The starting design was a 93-residue minibinder that laid its first helix across the target, an AraC effector-binding domain-containing protein from the Rhizobium/Agrobacterium group. Two more helices and an N-terminal loop made flanking contacts. All structures and binding outcomes here were predicted by a model, and none was measured in an experiment.

Target sequence: MEDLSPRIVGSPSMLMAVITREYAMGEIDGIPAQWQEFNRLYGALEDTVGDVAYGICTHEDGKDGHFNYHTAIEIAEPSSLLPAGFTFLSLPARVYAVFTLDGHVSGIPPLVQRIFTEWLPASGFRHGAFPDMLERYDERFDPKTGTGITEIWIPIES

Starting design: SSIFDSLSGDLAVIIFLAVDMFYLVKLFVRSGRIPESEEEREKLLRILERTAEILRRKIRELEEEGDEENEEIIRNLREMYEVVLAFIERIRQ

Predicted complex (target, then binder):
Amino acid sequence: MEDLSPRIVGSPSMLMAVITREYAMGEIDGIPAQWQEFNRLYGALEDTVGDVAYGICTHEDGKDGHFNYHTAIEIAEPSSLLPAGFTFLSLPARVYAVFTLDGHVSGIPPLVQRIFTEWLPASGFRHGAFPDMLERYDERFDPKTGTGITEIWIPIES
Amino acid sequence: SSIFDSLSGDLAVIIFLAVDMFYLVKLFVRSGRIPESEEEREKLLRILERTAEILRRKIRELEEEGDEENEEIIRNLREMYEVVLAFIERIRQ
């Protein structure tokens, strides 16, 4: 078994323009449509920061078995005129453990399992409360093949 | 072209499996607890069984295509399938 070796990154707060959907665990039907909707609409956003796509995972206390998934791009400043379907999501300043996958995105599920069952328990850190997890896709990722570099950002606390 | 252009249906399914796995691990393994309530255990079993079926079906589809390109994908999905089966076994014991 290979040891995981993340970067430790202090991140300033980030303001995201997002399309958000709630899912029940084990029910997969909506995420393909959510990314398709995001891809169709994000070009109307102003003041975007870079060409980086995020998948942001959050949950609500008291909604066991459900989570929110936010398809996101960072924006520099708030605007009162977001395109239909978008809302704002503020990510606070956080320290993240950043794990890199080099390969096909099908490697993300086993990577995530290893992060939380192997790395985090041995790390001396606690999982931060918000956001639960980020998936980060930049120009090193090839969306036609699903291969390249993907990053998994896990908030951590001492 | 933009990375936003091509997160297609098959890739998005895999992304969902990663998110689903994260929340399963968070609820189930990281806490170190199997729920004592029969209702909560049955809820977790239903979620795990749905996830296992999605994985099994997707693995079979890829195997039937026969493309060597799918070997990495199948290997990764099988790893996840084994984890999910192990969770199911723990709850049923």

Along the first helix, binder Val19, Phe22 and Tyr23 met a largely nonpolar surface that included target Cys57, Phe67 and Met133, with acidic Asp132 and Glu135 close by. Each candidate was built from and compared with the template, the best design so far.

The first candidate changed binder Ser6, a loop residue resting against target Pro143 and Lys144, to Gly. Predicted affinity held steady, and the template stayed. Glycine only grazed those residues, suggesting that the serine contributed little.

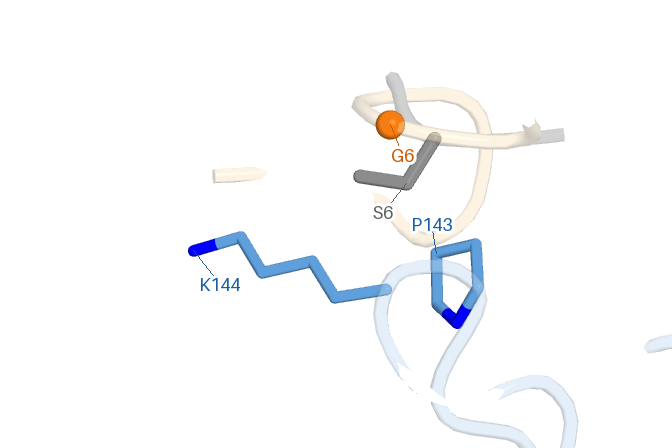
Ser6 to Gly beside target Pro143 and Lys144, with the old side chain in gray, the new in orange and target residues in blue. In every panel, a dashed line is a polar contact in that particular model; the text goes by what most predictions agree on, which may be fewer bonds.

Next, Leu11 to Lys was paired with Phe22 to Glu. The leucine had touched target Gly146, and the phenylalanine target Val112, Phe116, His127, Asp132 and Met133. The pair ranked level with the template and was not kept. Lys11 hardly reached the target, while Glu22 retained Val112 and Met133 but sat near the like charge of Glu135. The contacts did not explain this tolerance.

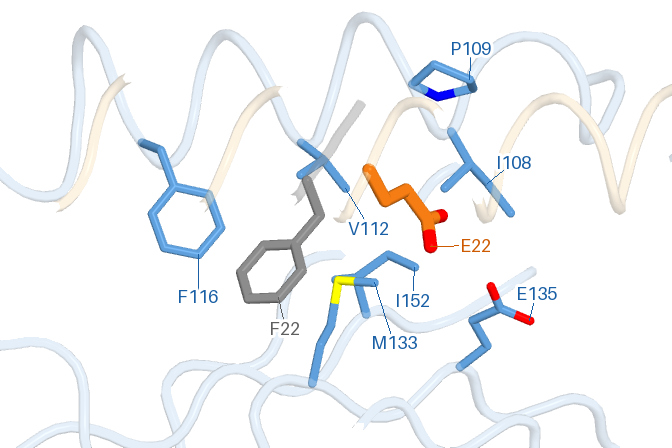
Phe22 to Glu, with target Val112, Phe116, Met133 and Glu135.

Binder Lys26, which hydrogen-bonded to target His59 and formed a salt bridge with Asp132, was changed to Leu. The ranking was much the same, so lysine remained. Leucine lay against target Phe116 and His127 instead, perhaps trading polar bonds for nonpolar contact of similar worth.

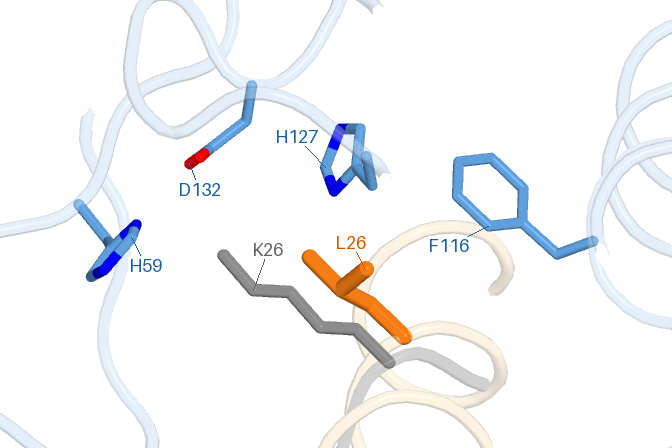
Lys26 to Leu among target His59, Phe116, His127 and Asp132.

Phe16 to Ala removed a binder ring that touched target Tyr23, Gly26, Glu27, Ile28, Ile31 and Phe67. This was predicted to strengthen binding, and the candidate became the template. Alanine kept only Ile28 and Ile31, and binder Asp20 now also reached Ile28. The ring may have crowded this target loop, since touching many residues does not guarantee a comfortable fit.

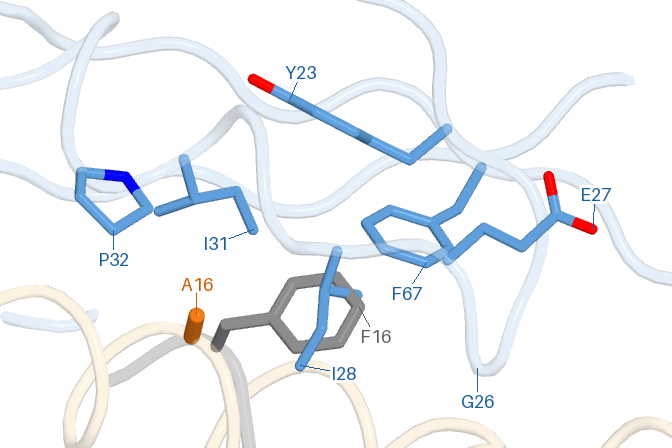
Phe16 to Ala, with target Tyr23, Gly26, Glu27, Ile28, Ile31 and Phe67.

In the second helix, Arg50 to Lys altered a residue that lay against target Gly26 and formed a salt bridge with Glu27. Predicted affinity scarcely moved, and arginine stayed. Lysine made the same contacts, so either positive side chain appeared to serve.

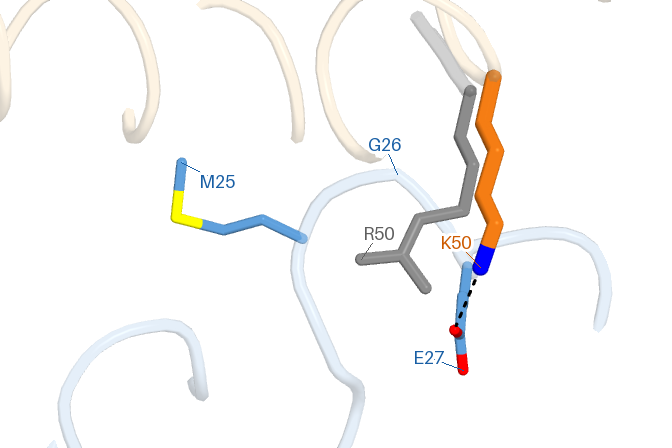
Arg50 to Lys beside target Met25, Gly26 and Glu27.

Another candidate combined Tyr23 to Arg with Arg50 to Lys, again replacing the partner of target Glu27. Binder Tyr23 had nestled against target Met25, Cys57 and Phe67, hydrogen-bonding to Asp132 and the backbone of Thr58. This was a poorer predicted binder and was set aside. Arg23 gained a salt bridge with Asp132 and a hydrogen bond to target His59, but lost the backbone bond. Because Lys50 alone had been neutral, the likely cause was position 23, where a charge pair seemed a poor exchange for the ring and its hydroxyl.

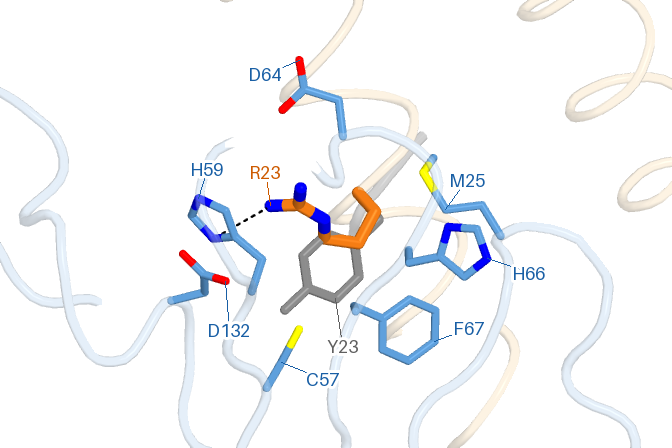
Tyr23 to Arg among target Met25, Cys57, His59, Phe67 and Asp132.

Phe22 to Lys revisited the binder ring lying among target Val112, Phe116, His127, Asp132 and Met133. Predicted affinity fell, so phenylalanine was retained. Lysine lost Val112 and His127, and binder Lys26 lost its salt bridge to Asp132. Positive charge may suit this spot poorly, but the explanation was uncertain, as earlier candidates had given up the ring or that bridge without penalty.

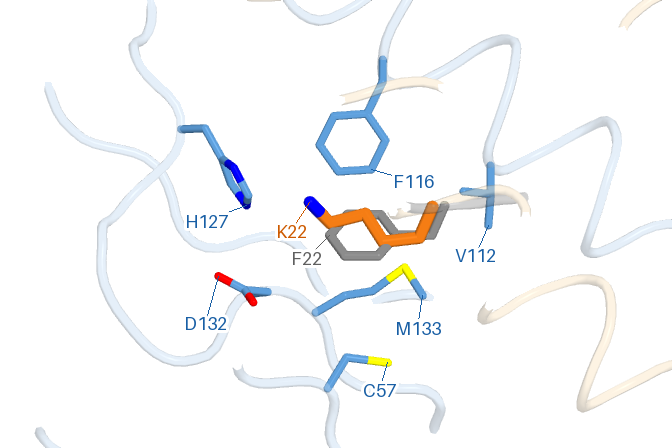
Phe22 to Lys, with target Val112, Phe116, His127, Asp132 and Met133.

Near the start of the first helix, binder Gly9, which only brushed target Pro32, was changed to Tyr. The candidate ranked higher and became the template, now carrying Ala16 and Tyr9. The tyrosine settled against Pro32, as did binder Val13, while binder Ile3 and Leu7 gained contact with target Glu139 and Pro143, respectively. Aromatic rings often stack well on proline, which plausibly accounted for the gain.

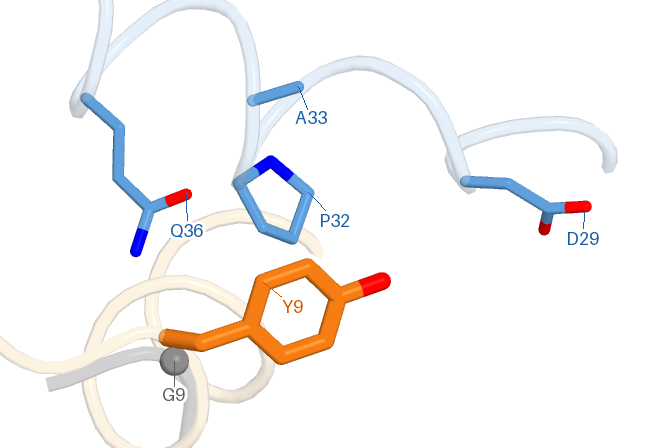
Gly9 to Tyr near target Asp29, Pro32, Ala33 and Gln36.

Ile15 to Arg replaced a first-helix residue that touched target Tyr137. The substitution was predicted to weaken binding and was dropped. Arginine reached target Trp35 as well as Tyr137, but binder Leu7 lost Trp35, and Leu11 and Val13 also lost contacts. A long, charged side chain probably fitted badly among these aromatic residues.

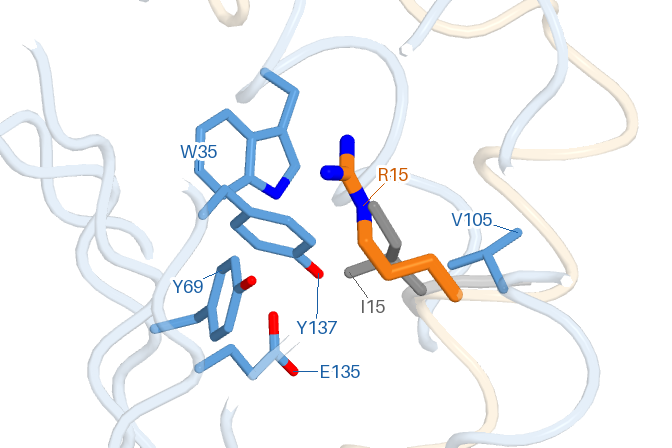
Ile15 to Arg, with target Trp35, Tyr69, Glu135 and Tyr137.

Ile15 to Asn put a small polar group at the same contact with target Tyr137. It ranked lower, and isoleucine stayed. Asparagine hydrogen-bonded to target Trp35, Tyr69, Glu135 and Tyr137, but those bonds may not have repaid the cost of removing water from its amide. Together, the two substitutions suggested a preference for a nonpolar side chain here.

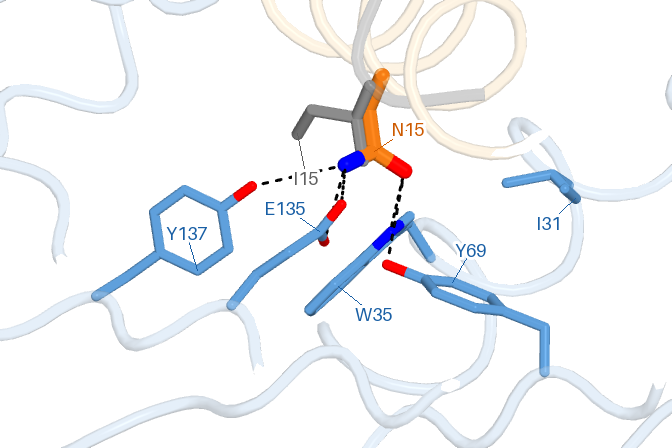
Ile15 to Asn among target Trp35, Tyr69, Glu135 and Tyr137.

One helical turn along, Val19 to Glu changed a residue seated against target Ile31, Cys57, Phe67 and Tyr69. Predicted affinity fell, leaving the template as it was. Glutamate hydrogen-bonded to Tyr69 but came close to target Glu135. Burying a negative charge near another probably outweighed the new bond.

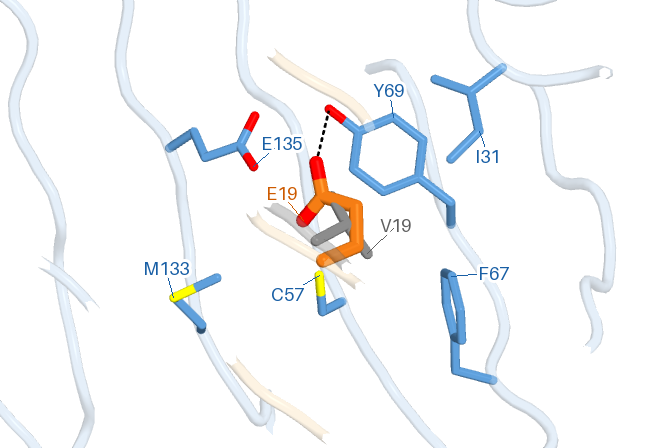
Val19 to Glu, with target Cys57, Phe67, Tyr69 and Glu135.

In the third helix, binder Ile73, which leaned on target His104 and Ser106, was changed to Gln. The candidate was a comparable predicted binder and was not adopted. Glutamine kept both contacts and added a hydrogen bond to His104, perhaps worth little more than a bond to water.

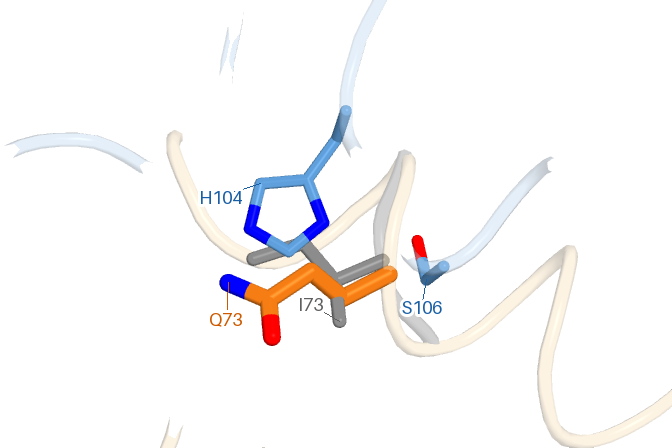
Ile73 to Gln beside target His104 and Ser106.

Phe4 to Met and Ser6 to Gly were made together in the binder's loop. In this template, Phe4 touched target Ala53 and Tyr137 and made a backbone hydrogen bond to Asn39, while Ser6 touched Lys144. Predicted affinity rose, and both substitutions entered the template. Met4 kept the backbone bond and lay among target Trp35, Tyr137 and Phe141, Gly6 made little contact, and binder Ser2 gained a hydrogen bond to Asn39 and contact with target Tyr42. Flexible methionine may have fitted the aromatic cluster better, with glycine letting the loop adjust. Gly6 alone had been neutral in the starting design, but Met4 was never tried alone, so the credit remained with the pair.

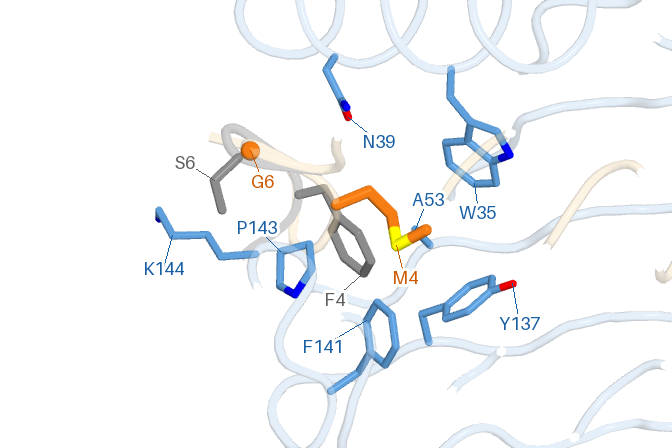
Phe4 to Met and Ser6 to Gly, with target Trp35, Asn39, Tyr137, Phe141 and Lys144.

Ile3 to Pro replaced a loop residue touching target Ala53, Tyr137, Asp138 and Glu139. The ranking was essentially unchanged, and isoleucine was kept. Proline retained Ala53 and otherwise met target Tyr42, Asp51 and Val52, apparently exchanging one patch for an equivalent one.

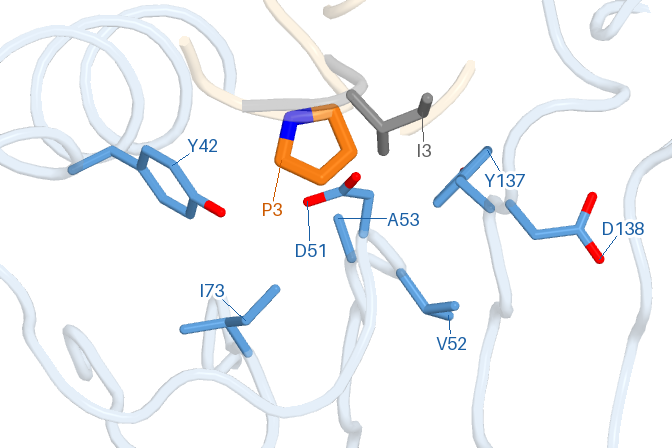
Ile3 to Pro among target Tyr42, Asp51, Val52, Ala53 and Tyr137.

Arg50 to Lys was then tried on the updated template, where arginine still met target Gly26 and Glu27. It made no appreciable difference to predicted binding and was not carried forward. The salt bridge with Glu27 again survived, the likely reason the two were interchangeable.

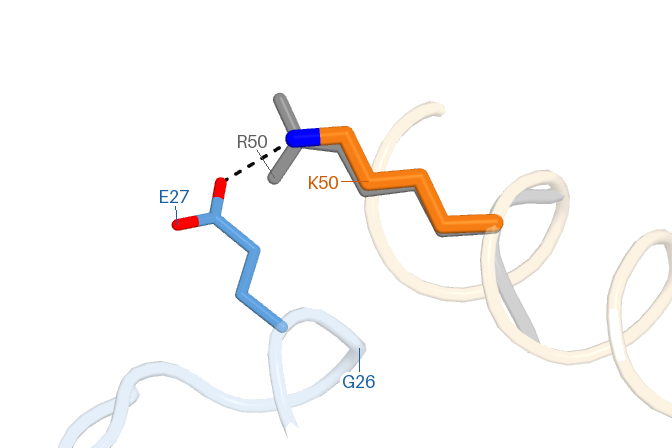
Arg50 to Lys beside target Gly26 and Glu27.

The best design carried Phe4 to Met, Ser6 to Gly, Gly9 to Tyr and Phe16 to Ala. It ranked far higher than the starting design, and its interface was predicted with confidence.

Final design: SSIMDGLSYDLAVIIALAVDMFYLVKLFVRSGRIPESEEEREKLLRILERTAEILRRKIRELEEEGDEENEEIIRNLREMYEVVLAFIERIRQ

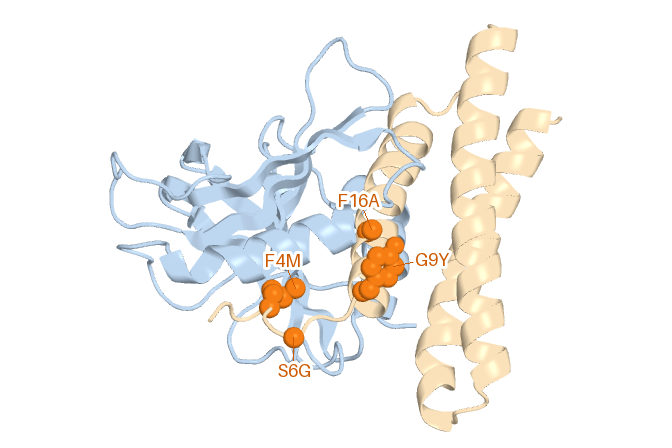
The final complex, with the target in pale blue, the binder in pale orange and side chains that differ from the start as orange spheres.

For this target, the predictions favored a largely nonpolar first helix on the binder: tyrosine at 9 against target Pro32, isoleucine at 15, a small residue at 16 beside target Ile28 and Ile31, and valine at 19 against target Cys57, Phe67 and Tyr69. Tyrosine at 23 supplied both a ring and hydrogen bonds, and phenylalanine at 22 was preferred to lysine, although glutamate there was tolerated alongside Lys11. In the binder's loop, they favored Met4 against the target's aromatic cluster, paired with Gly6. Binder positions 3, 26, 50 and 73 each accepted the alternative tried. The predictions argued against a bulky ring at 16, polar or charged side chains at 15, an acid at 19 and positive charge at 22 or 23, even where a substitution offered new hydrogen bonds or a salt bridge.